# A minibinder for phosphoribosylanthranilate isomerase

An arginine, long and positively charged, sits just after a pair of glycines in a loop of our target. That target is N-(5'-phosphoribosyl)anthranilate isomerase from Companilactobacillus, an enzyme of tryptophan biosynthesis, and the binder is a 63-residue miniprotein.

Target sequence: MTKIKICGLMTLDDIRAVNTAKPDLAGFIFAGGRHHLELDQALKMRQALDPAIPSVGVFVNAPINEMLKTYRSGAISMIQLHGSEEEGTVTTLQKNNIPIINVFKPNQLNPDTKADYIMLDSGTGNGKPVDWTKLQITTDKPLIIAGALDINNIKQAIKTTKPTIVDLSRGVETEGIKDPQKIIDIVKLVHSI

Starting binder: SEEEELKEMTKEFYMIYDKMMKNDFVEMKDYLEKIYKEFKKAEKDGDVDKQFEILDIFFFLDN

Predicted starting complex, target first:
Amino acid sequence: MTKIKICGLMTLDDIRAVNTAKPDLAGFIFAGGRHHLELDQALKMRQALDPAIPSVGVFVNAPINEMLKTYRSGAISMIQLHGSEEEGTVTTLQKNNIPIINVFKPNQLNPDTKADYIMLDSGTGNGKPVDWTKLQITTDKPLIIAGALDINNIKQAIKTTKPTIVDLSRGVETEGIKDPQKIIDIVKLVHSI
Amino acid sequence: SEEEELKEMTKEFYMIYDKMMKNDFVEMKDYLEKIYKEFKKAEKDGDVDKQFEILDIFFFLDN
């Protein structure tokens, strides 16, 4: 059964939708952009989030001490490295018993990463579809796929790439705001495949 | 085209900005207003490269 991560959560309304839909992972973004969370807001969201759903902190080239502080606050239980972080960062964080997702563009995959999960992010940030048939995936690690996934393409993306986890953010939004019905529908669909 | 891409991204930027600023739980109001003002200035100046730079920041990790 393919698992699903819902990323870019910003509000307690978003948490309510996630608690109803029960995705396998929830994503909190501490990097820049319109989904950026301050730690205080992330803590409020973690307190409201179903304890059974792990929260993943998403960072881009953040100092290790900042990521450790965020983890130790209890806001997150996993770290997603979405920048150009070196393997020394991955292994240092793992020594603190933190599960690590390391993110690559498909043409920049490091198959030797020590991370617990590899994510391939083929998106451009503009919501355009990607051609999943052109991805060549050469790793034995659990695979996460991301990039412009939505209700219209997720089934084919899963069939083609056979990932462990699918990751969505924009694909469950209406006019830039998380849409509870889209979240419920996509989680139900992915769990039924 | 680059011109058509900028037009589409700009339309989406304004729509999402307006929606987010109406949300009382958005703790990033000051940050979002700063981005908005910088984008409006880049538009007024005709600085296409700066417009894309700002849009790339706003839509960062919008996968």
């Amino acid at each position: 059964m393919t698992k699903i991560k819902i990323c870019g959560l910003m509000t307690l309304d978003d948490i309510r939708a996630v608690n109803t839909a029960k995705p396998d992972l929830a994503g909190f973004i501490f990097a820049g952009g319109r989904h950026h969370l301050e730690l205080d807001q992330a803590l409020k969201m973690r307190q409201a989030l179903d304890p059974a759903i792990p929260s993943v902190g998403v960072f881009v080239n953040a100092p290790i001490n900042e990521m450790l502080k965020t983890y130790r606050s209890g806001a997150i239980s996993m770290i997603q490295l979405h920048g150009s972080e070196e393997e020394g960062t991955v292994t240092t964080l793992q020594k603190n018993n933190i599960p690590i997702i390391n993110v690559f563009k498909p043409n920049q995959l490091n198959p030797d990463t020590k991370a617990d999960y590899i994510m391939l992010d083929s998106g451009t940030g503009n919501g355009k579809p990607v051609d999943w048939t052109k991805l060549q995936i050469t790793t034995d690690k659990p695979l996460i796929i991301a990039g412009a996934l939505d209700i219209n393409n997720i089934k084919q993306a899963i069939k083609t790439t056979k990932p462990t986890i699918v990751d969505l953010s924009r694909g469950v939004e209406t006019e830039g705001i998380k849409d509870p019905q889209k979240i419920i529908d996509i989680v139900k669909l992915v769990h039924s495949i | 085209s680059e011109e058509e891409e900028l037009k589409e991204m700009t339309k989406e930027f304004y729509m999402i900005y307006d929606k987010m600023m109406k949300n009382d739980f958005v703790e990033m109001k000051d940050y979002l207003e700063k981005i908005y003002k910088e984008f409006k200035k880049a538009e007024k100046d005709g600085d296409v490269d700066k417009q894309f730079e700002i849009l790339d920041i706003f839509f960062f990790l919008d996968n």

Each step makes one or two replacements in the incumbent, the best design so far. Nothing here is measured in a lab: both the structures and the effects on binding are computer predictions.

## The tail and the first helix

Step 1 is N63H, at the binder's C-terminus, where Asn63 rests against the target's Gly147 and forms a backbone hydrogen bond with Ser169. Predicted binding is about the same, and the incumbent stays. The histidine reaches the target's Cys7, hydrogen-bonds to Asp167 and makes backbone bonds with Ser169 and Arg170, yet the new contacts bring no clear gain.

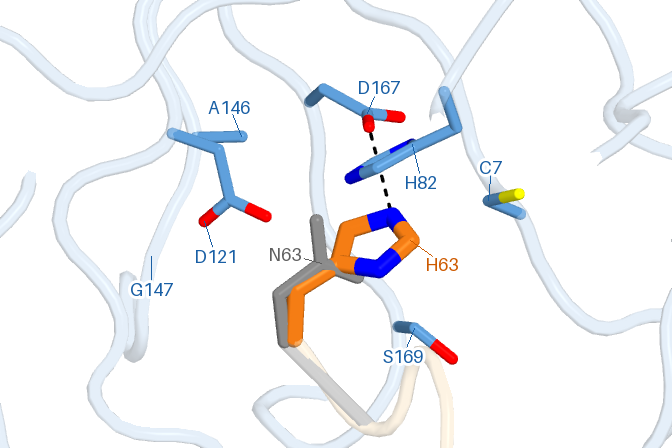
N63H near the target's Cys7, Asp167 and Ser169, with the old side chain gray, the new one orange and target residues blue. The close-ups each come from a single predicted structure, whose polar contacts are dashed; a bond that most other predictions lack is treated as absent in the text.

Step 2, E5M+E12K, alters the first helix. Glu5 only grazes the target's Asn126, while Glu12 forms a salt bridge with its Arg170. Computed binding goes down, and the variant has no reliable placement. A lysine facing Arg170 would turn attraction into repulsion, a plausible cause, though the two replacements are not tested apart.

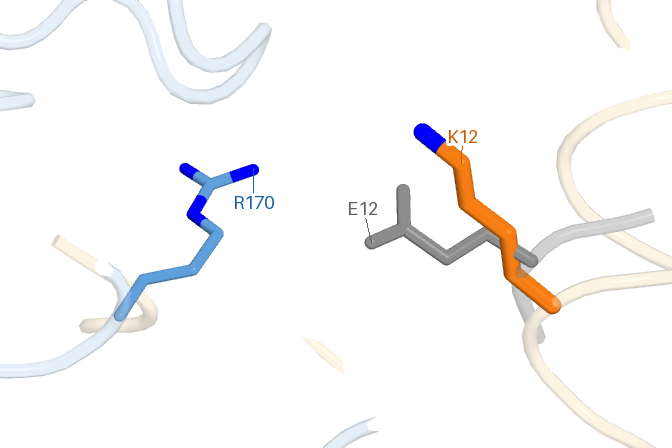
E12K beside the target's Arg170.

Step 3 returns to the tail with F60Y+L61K. Phe60 lies against the target's Ala31, Gly32 and Val60, and Leu61 against Ile29 and His82. Predicted binding is much weaker, with no trustworthy pose. Adding a hydroxyl and a charge to a largely nonpolar patch probably costs more in lost water contacts than it returns, but either replacement could be responsible.

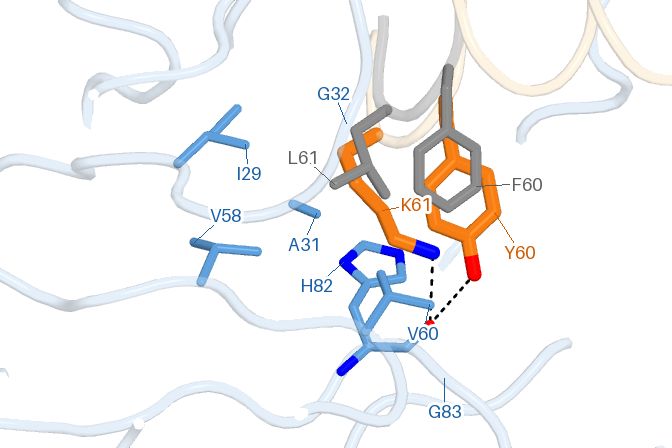
F60Y+L61K among the target's Ile29, Ala31, Val60 and His82.

Step 4 is M15R, at a first-helix methionine that leans on the target's Glu175. The replacement is expected to hurt. Arginine looks like a natural partner for glutamate, but the complex cannot be modelled with confidence, so no contacts are available to explain the loss.

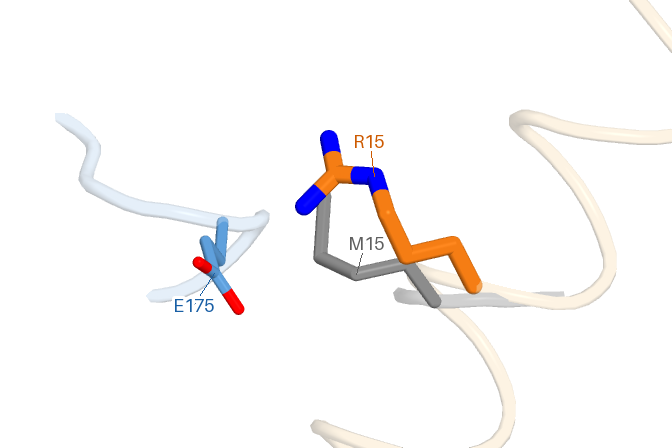
M15R next to the target's Glu175.

## Around the target's Arg34 loop

Step 5, E27P, lies in the binder loop after the first helix, where Glu27 touches the target's Gln41. Computed binding is essentially unchanged, so the incumbent stands. Proline settles against the target's Met10 and Thr11. The binder's Phe25 shifts from Thr11 to Gln41, and its Met20 loses touch with Arg34. The gains and losses may simply cancel.

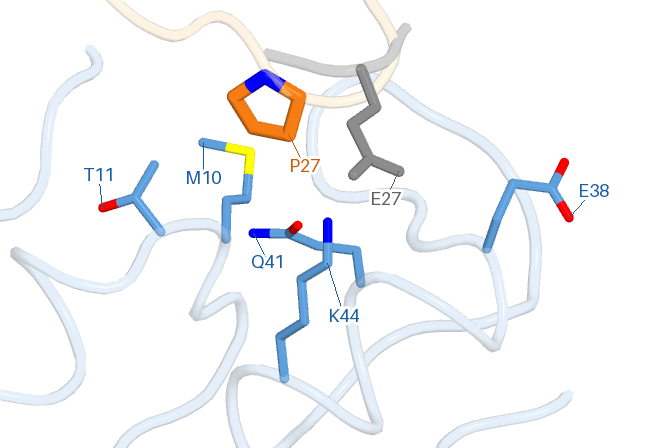
E27P near the target's Met10, Thr11 and Gln41.

Step 6 combines I16G+F58A. Ile16, in the first helix, contacts the target's Arg34 and Gly176. Phe58, in the third, also presses against Arg34, and their backbones share a hydrogen bond. The pair is predicted to destabilize the complex severely, leaving no dependable pose. Both replacements strip nonpolar bulk from around the arginine, and glycine may also loosen the helix. Their shares of the loss are unknown.

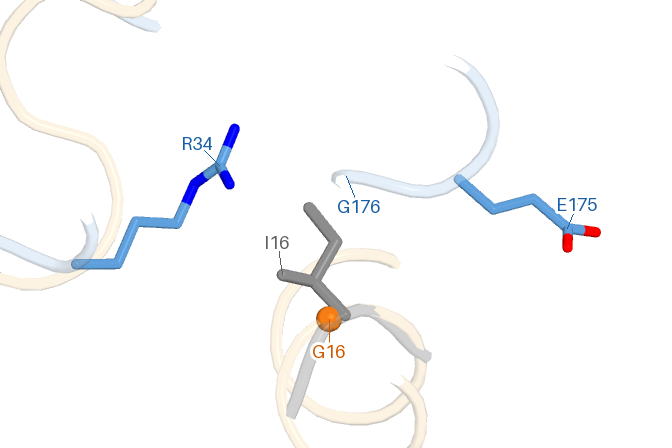
I16G, laid onto the earlier design's pose, with the target's Arg34, Glu175 and Gly176.

Step 7 is I57L, at a third-helix isoleucine that just brushes the target's Gly33. Predicted binding is stronger, and this variant becomes the incumbent. Leucine makes only glancing contact with Gly33 and Arg34, too little to explain the gain. It generally suits helices better than isoleucine does, so it may steady the segment leading into the tail.

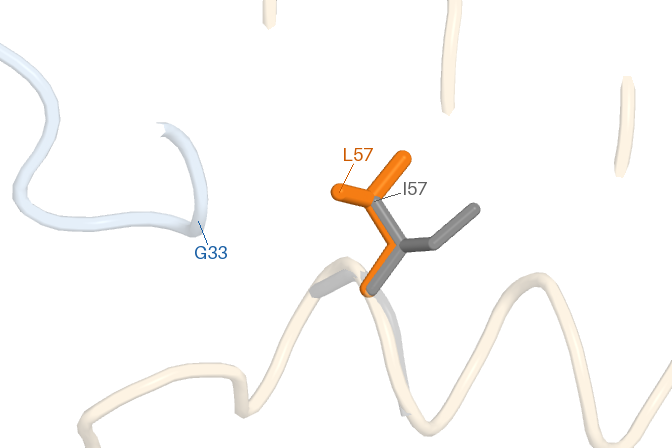
I57L beside the target's Gly33.

## The rim of the site

Step 8, F25N, replaces a loop phenylalanine that, in the new incumbent, lies across the target's Thr11 and Asp13. Computed binding goes down sharply. Asparagine keeps only the Thr11 contact. A few contacts appear elsewhere, but the binder's Met15 leaves Glu175, Ile16 leaves Arg34 and Met28 leaves Glu38. The large ring may help seat both the loop and the preceding helix.

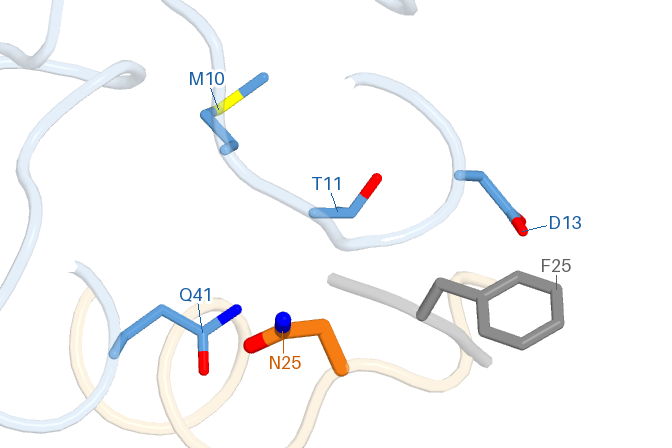
F25N with the target's Met10, Thr11, Asp13 and Gln41.

Step 9 tries M15K, again at the methionine resting on the target's Glu175. It is computed to be unfavorable, even though the lysine keeps that contact and adds a salt bridge. The binder's Lys19 pairs with Glu175 from the start, so a second positive charge, whether lysine or arginine, may offer little in exchange for methionine's nonpolar surface.

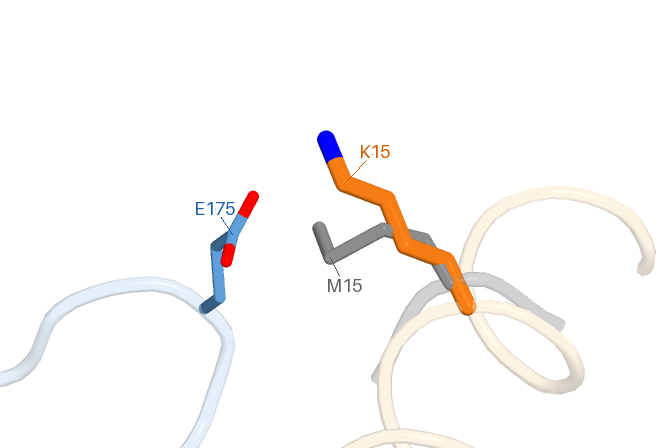
M15K beside the target's Glu175.

Step 10 is N63D. In the incumbent, Asn63 touches the target's Gly147 and makes backbone hydrogen bonds with Ser169 and Arg170. The replacement is predicted to be neutral and is not kept. Aspartate loses those bonds and lies against Gly123, Gly147 and Ala148. Together with the histidine result, this suggests a terminus that can sit in several comparable ways.

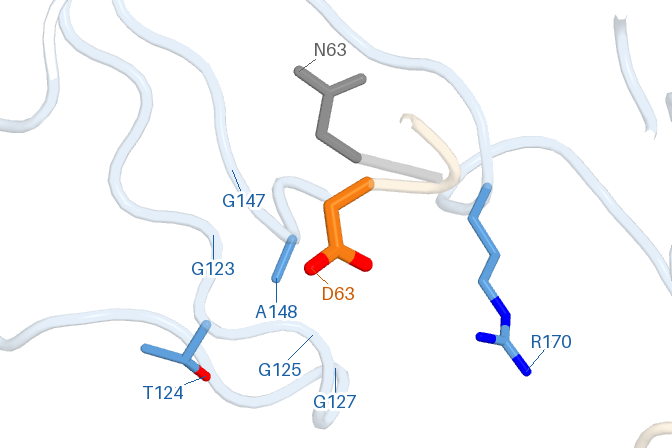
N63D among the target's Gly123, Gly147, Ala148 and Arg170.

Step 11, M15G, removes the side chain that meets the target's Glu175. Predicted binding is weaker. Glycine holds no lasting contact with the target. The binder's Phe25 picks up Ile177, while Met28 loses Glu38 and Leu32 loses Arg34. With arginine, lysine and glycine all behind methionine, position 15 seems to prefer a long, uncharged side chain that favors a helix.

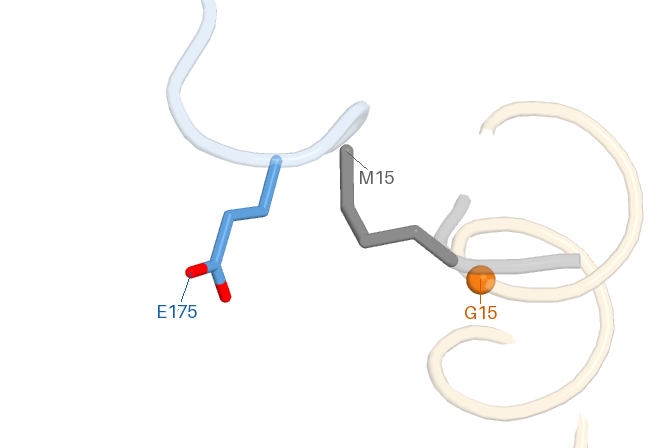
M15G opposite the target's Glu175.

## Between the two arginines

Step 12 is D62Q. The tail's Asp62 forms salt bridges with the target's Arg34 and Arg170, though it also sits near the like charge of Glu173. The replacement is expected to hurt badly, and no convincing pose emerges. Glutamine is longer and neutral, and any relief from Glu173 is apparently outweighed by losing the charge that links the arginines.

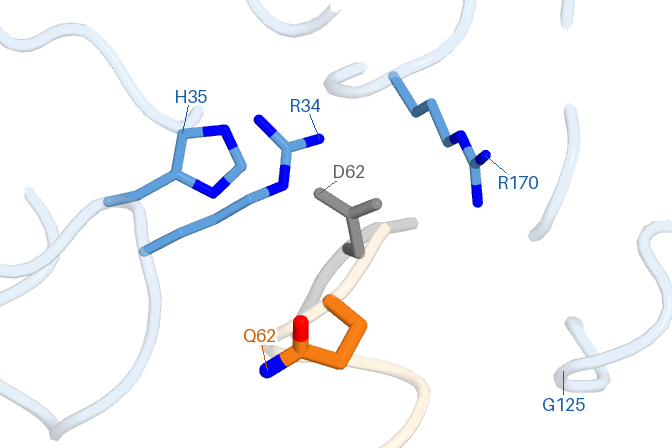
D62Q with the target's Arg34, His35 and Arg170.

Step 13, F59T, changes a third-helix residue that only skims the target's Arg34, Gly125 and Arg170. Computed binding goes down. Threonine keeps a faint contact with Gly125, while the binder's Leu57 meets Gly32 and Asp62 moves away from Glu173. These shifts do not readily explain the loss. Perhaps the ring shields the nearby salt bridges, or threonine suits the helix poorly.

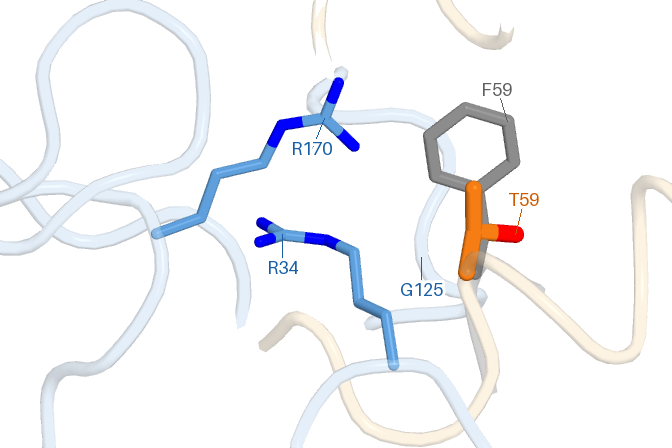
F59T near the target's Arg34, Gly125 and Arg170.

## The binder's central loop and the nonpolar contacts

Step 14 is E27P+M28N. In the incumbent, Glu27 touches the target's Gln41 and Met28 its Glu38. The pair is predicted to stabilize the complex, and both replacements are carried forward. Pro27 contacts Met10 and Gln41, Asn28 hydrogen-bonds to the backbone of the target's Arg34 and His36, and the binder's Leu57 gains Gly32.

A short amide is well suited to gripping exposed backbone. Since E27P alone made no difference earlier, asparagine is the likelier source of the gain. It is never tested alone, however, and may need proline to stiffen the loop.

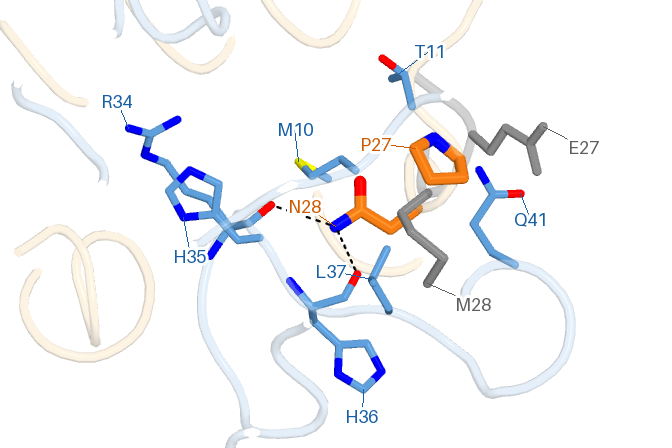
E27P+M28N with the target's Met10, Arg34, His36 and Gln41.

Step 15, L32W, enlarges a second-helix leucine that lies against the target's Arg34. It is computed to be highly unfavorable. Tryptophan touches both Gly33 and Arg34, and the binder's Phe60 gains Gly32, but Met20 loses Met10 and Arg34, and Pro27 loses Gln41. The bulky ring probably wedges its neighbors away from the target.

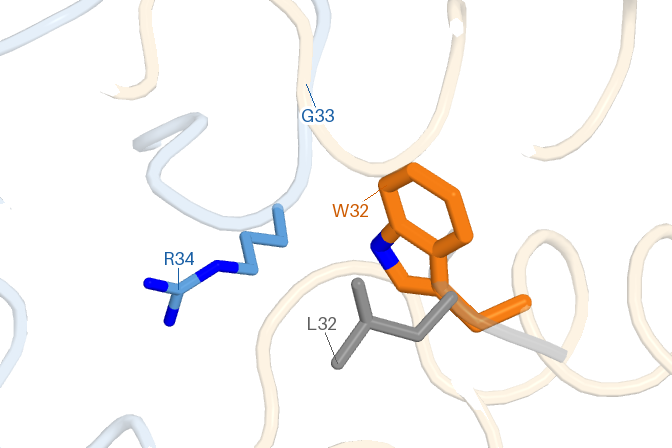
L32W against the target's Gly33 and Arg34.

Step 16 is L61I, at the tail leucine nestled against the target's Ile29 and His82. Predicted binding is far weaker. Isoleucine keeps both contacts and adds Val58, and the binder's Phe59 closes on Gly125, so the contacts alone do not account for the drop. Branching nearer the backbone may strain the tail. With the earlier lysine variant also down, the spot may require leucine's shape as well as its nonpolar character.

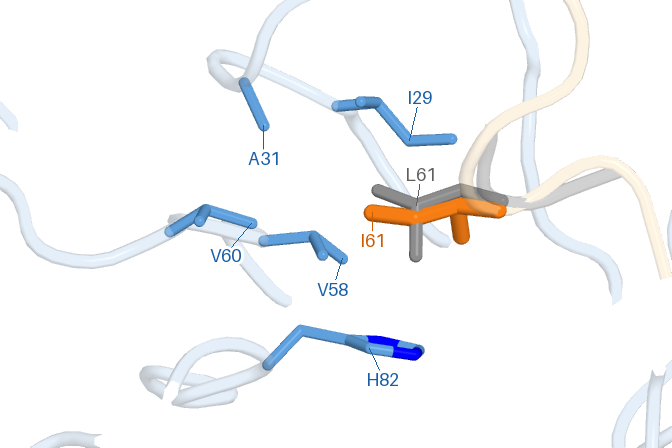
L61I among the target's Ile29, Val58 and His82.

Step 17, V26I, adds one carbon to a loop valine that sits just within reach of the target's Met10 and Thr11. The replacement is expected to help, and it joins the incumbent. Isoleucine makes firm contact with Met10, probably filling a small gap while keeping valine's branching.

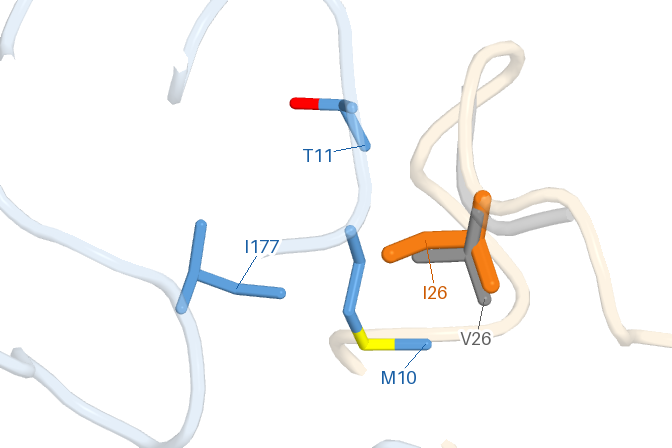
V26I near the target's Met10, Thr11 and Ile177.

## What this target wants

The best design carries V26I+E27P+M28N+I57L. Its predicted binding is much stronger than the starting design's, and its interface is modelled with confidence.

Final binder: SEEEELKEMTKEFYMIYDKMMKNDFIPNKDYLEKIYKEFKKAEKDGDVDKQFEILDLFFFLDN

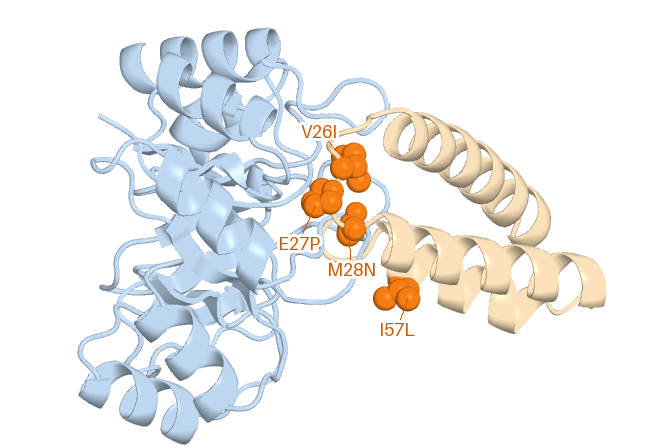
The final complex, with the target pale blue, the binder pale orange and side chains that differ from the start as orange spheres.

The predictions favor a binder that surrounds the target's Arg34. The binder's Ile16, Met20, Leu32 and Phe58 supply nonpolar contact, Asn28 bonds to the loop's backbone, and Tyr31 does the same at Gly33. A negative charge at position 62 links Arg34 to Arg170. Glu12 also pairs with Arg170, though the evidence for it, as for Ile16, Phe58 and Phe60, comes from double replacements.

Elsewhere the predictions favor closely fitted nonpolar side chains: Phe25 on the target's Thr11, Ile26 and Pro27 on Met10, Met15 beside Glu175, and Phe60 and Leu61 on the patch formed by Val60, Ile29 and His82. Leu57 and Phe59 are preferred despite modest contact, while position 63 tolerates asparagine, histidine or aspartate.

They argue against neutralizing Asp62, placing a positive charge or glycine at 15, trading the rings at 25 or 59 for small polar groups, crowding 32 with tryptophan, or exchanging Leu61 for even its isomer. On this target, an added contact does not by itself mean stronger predicted binding.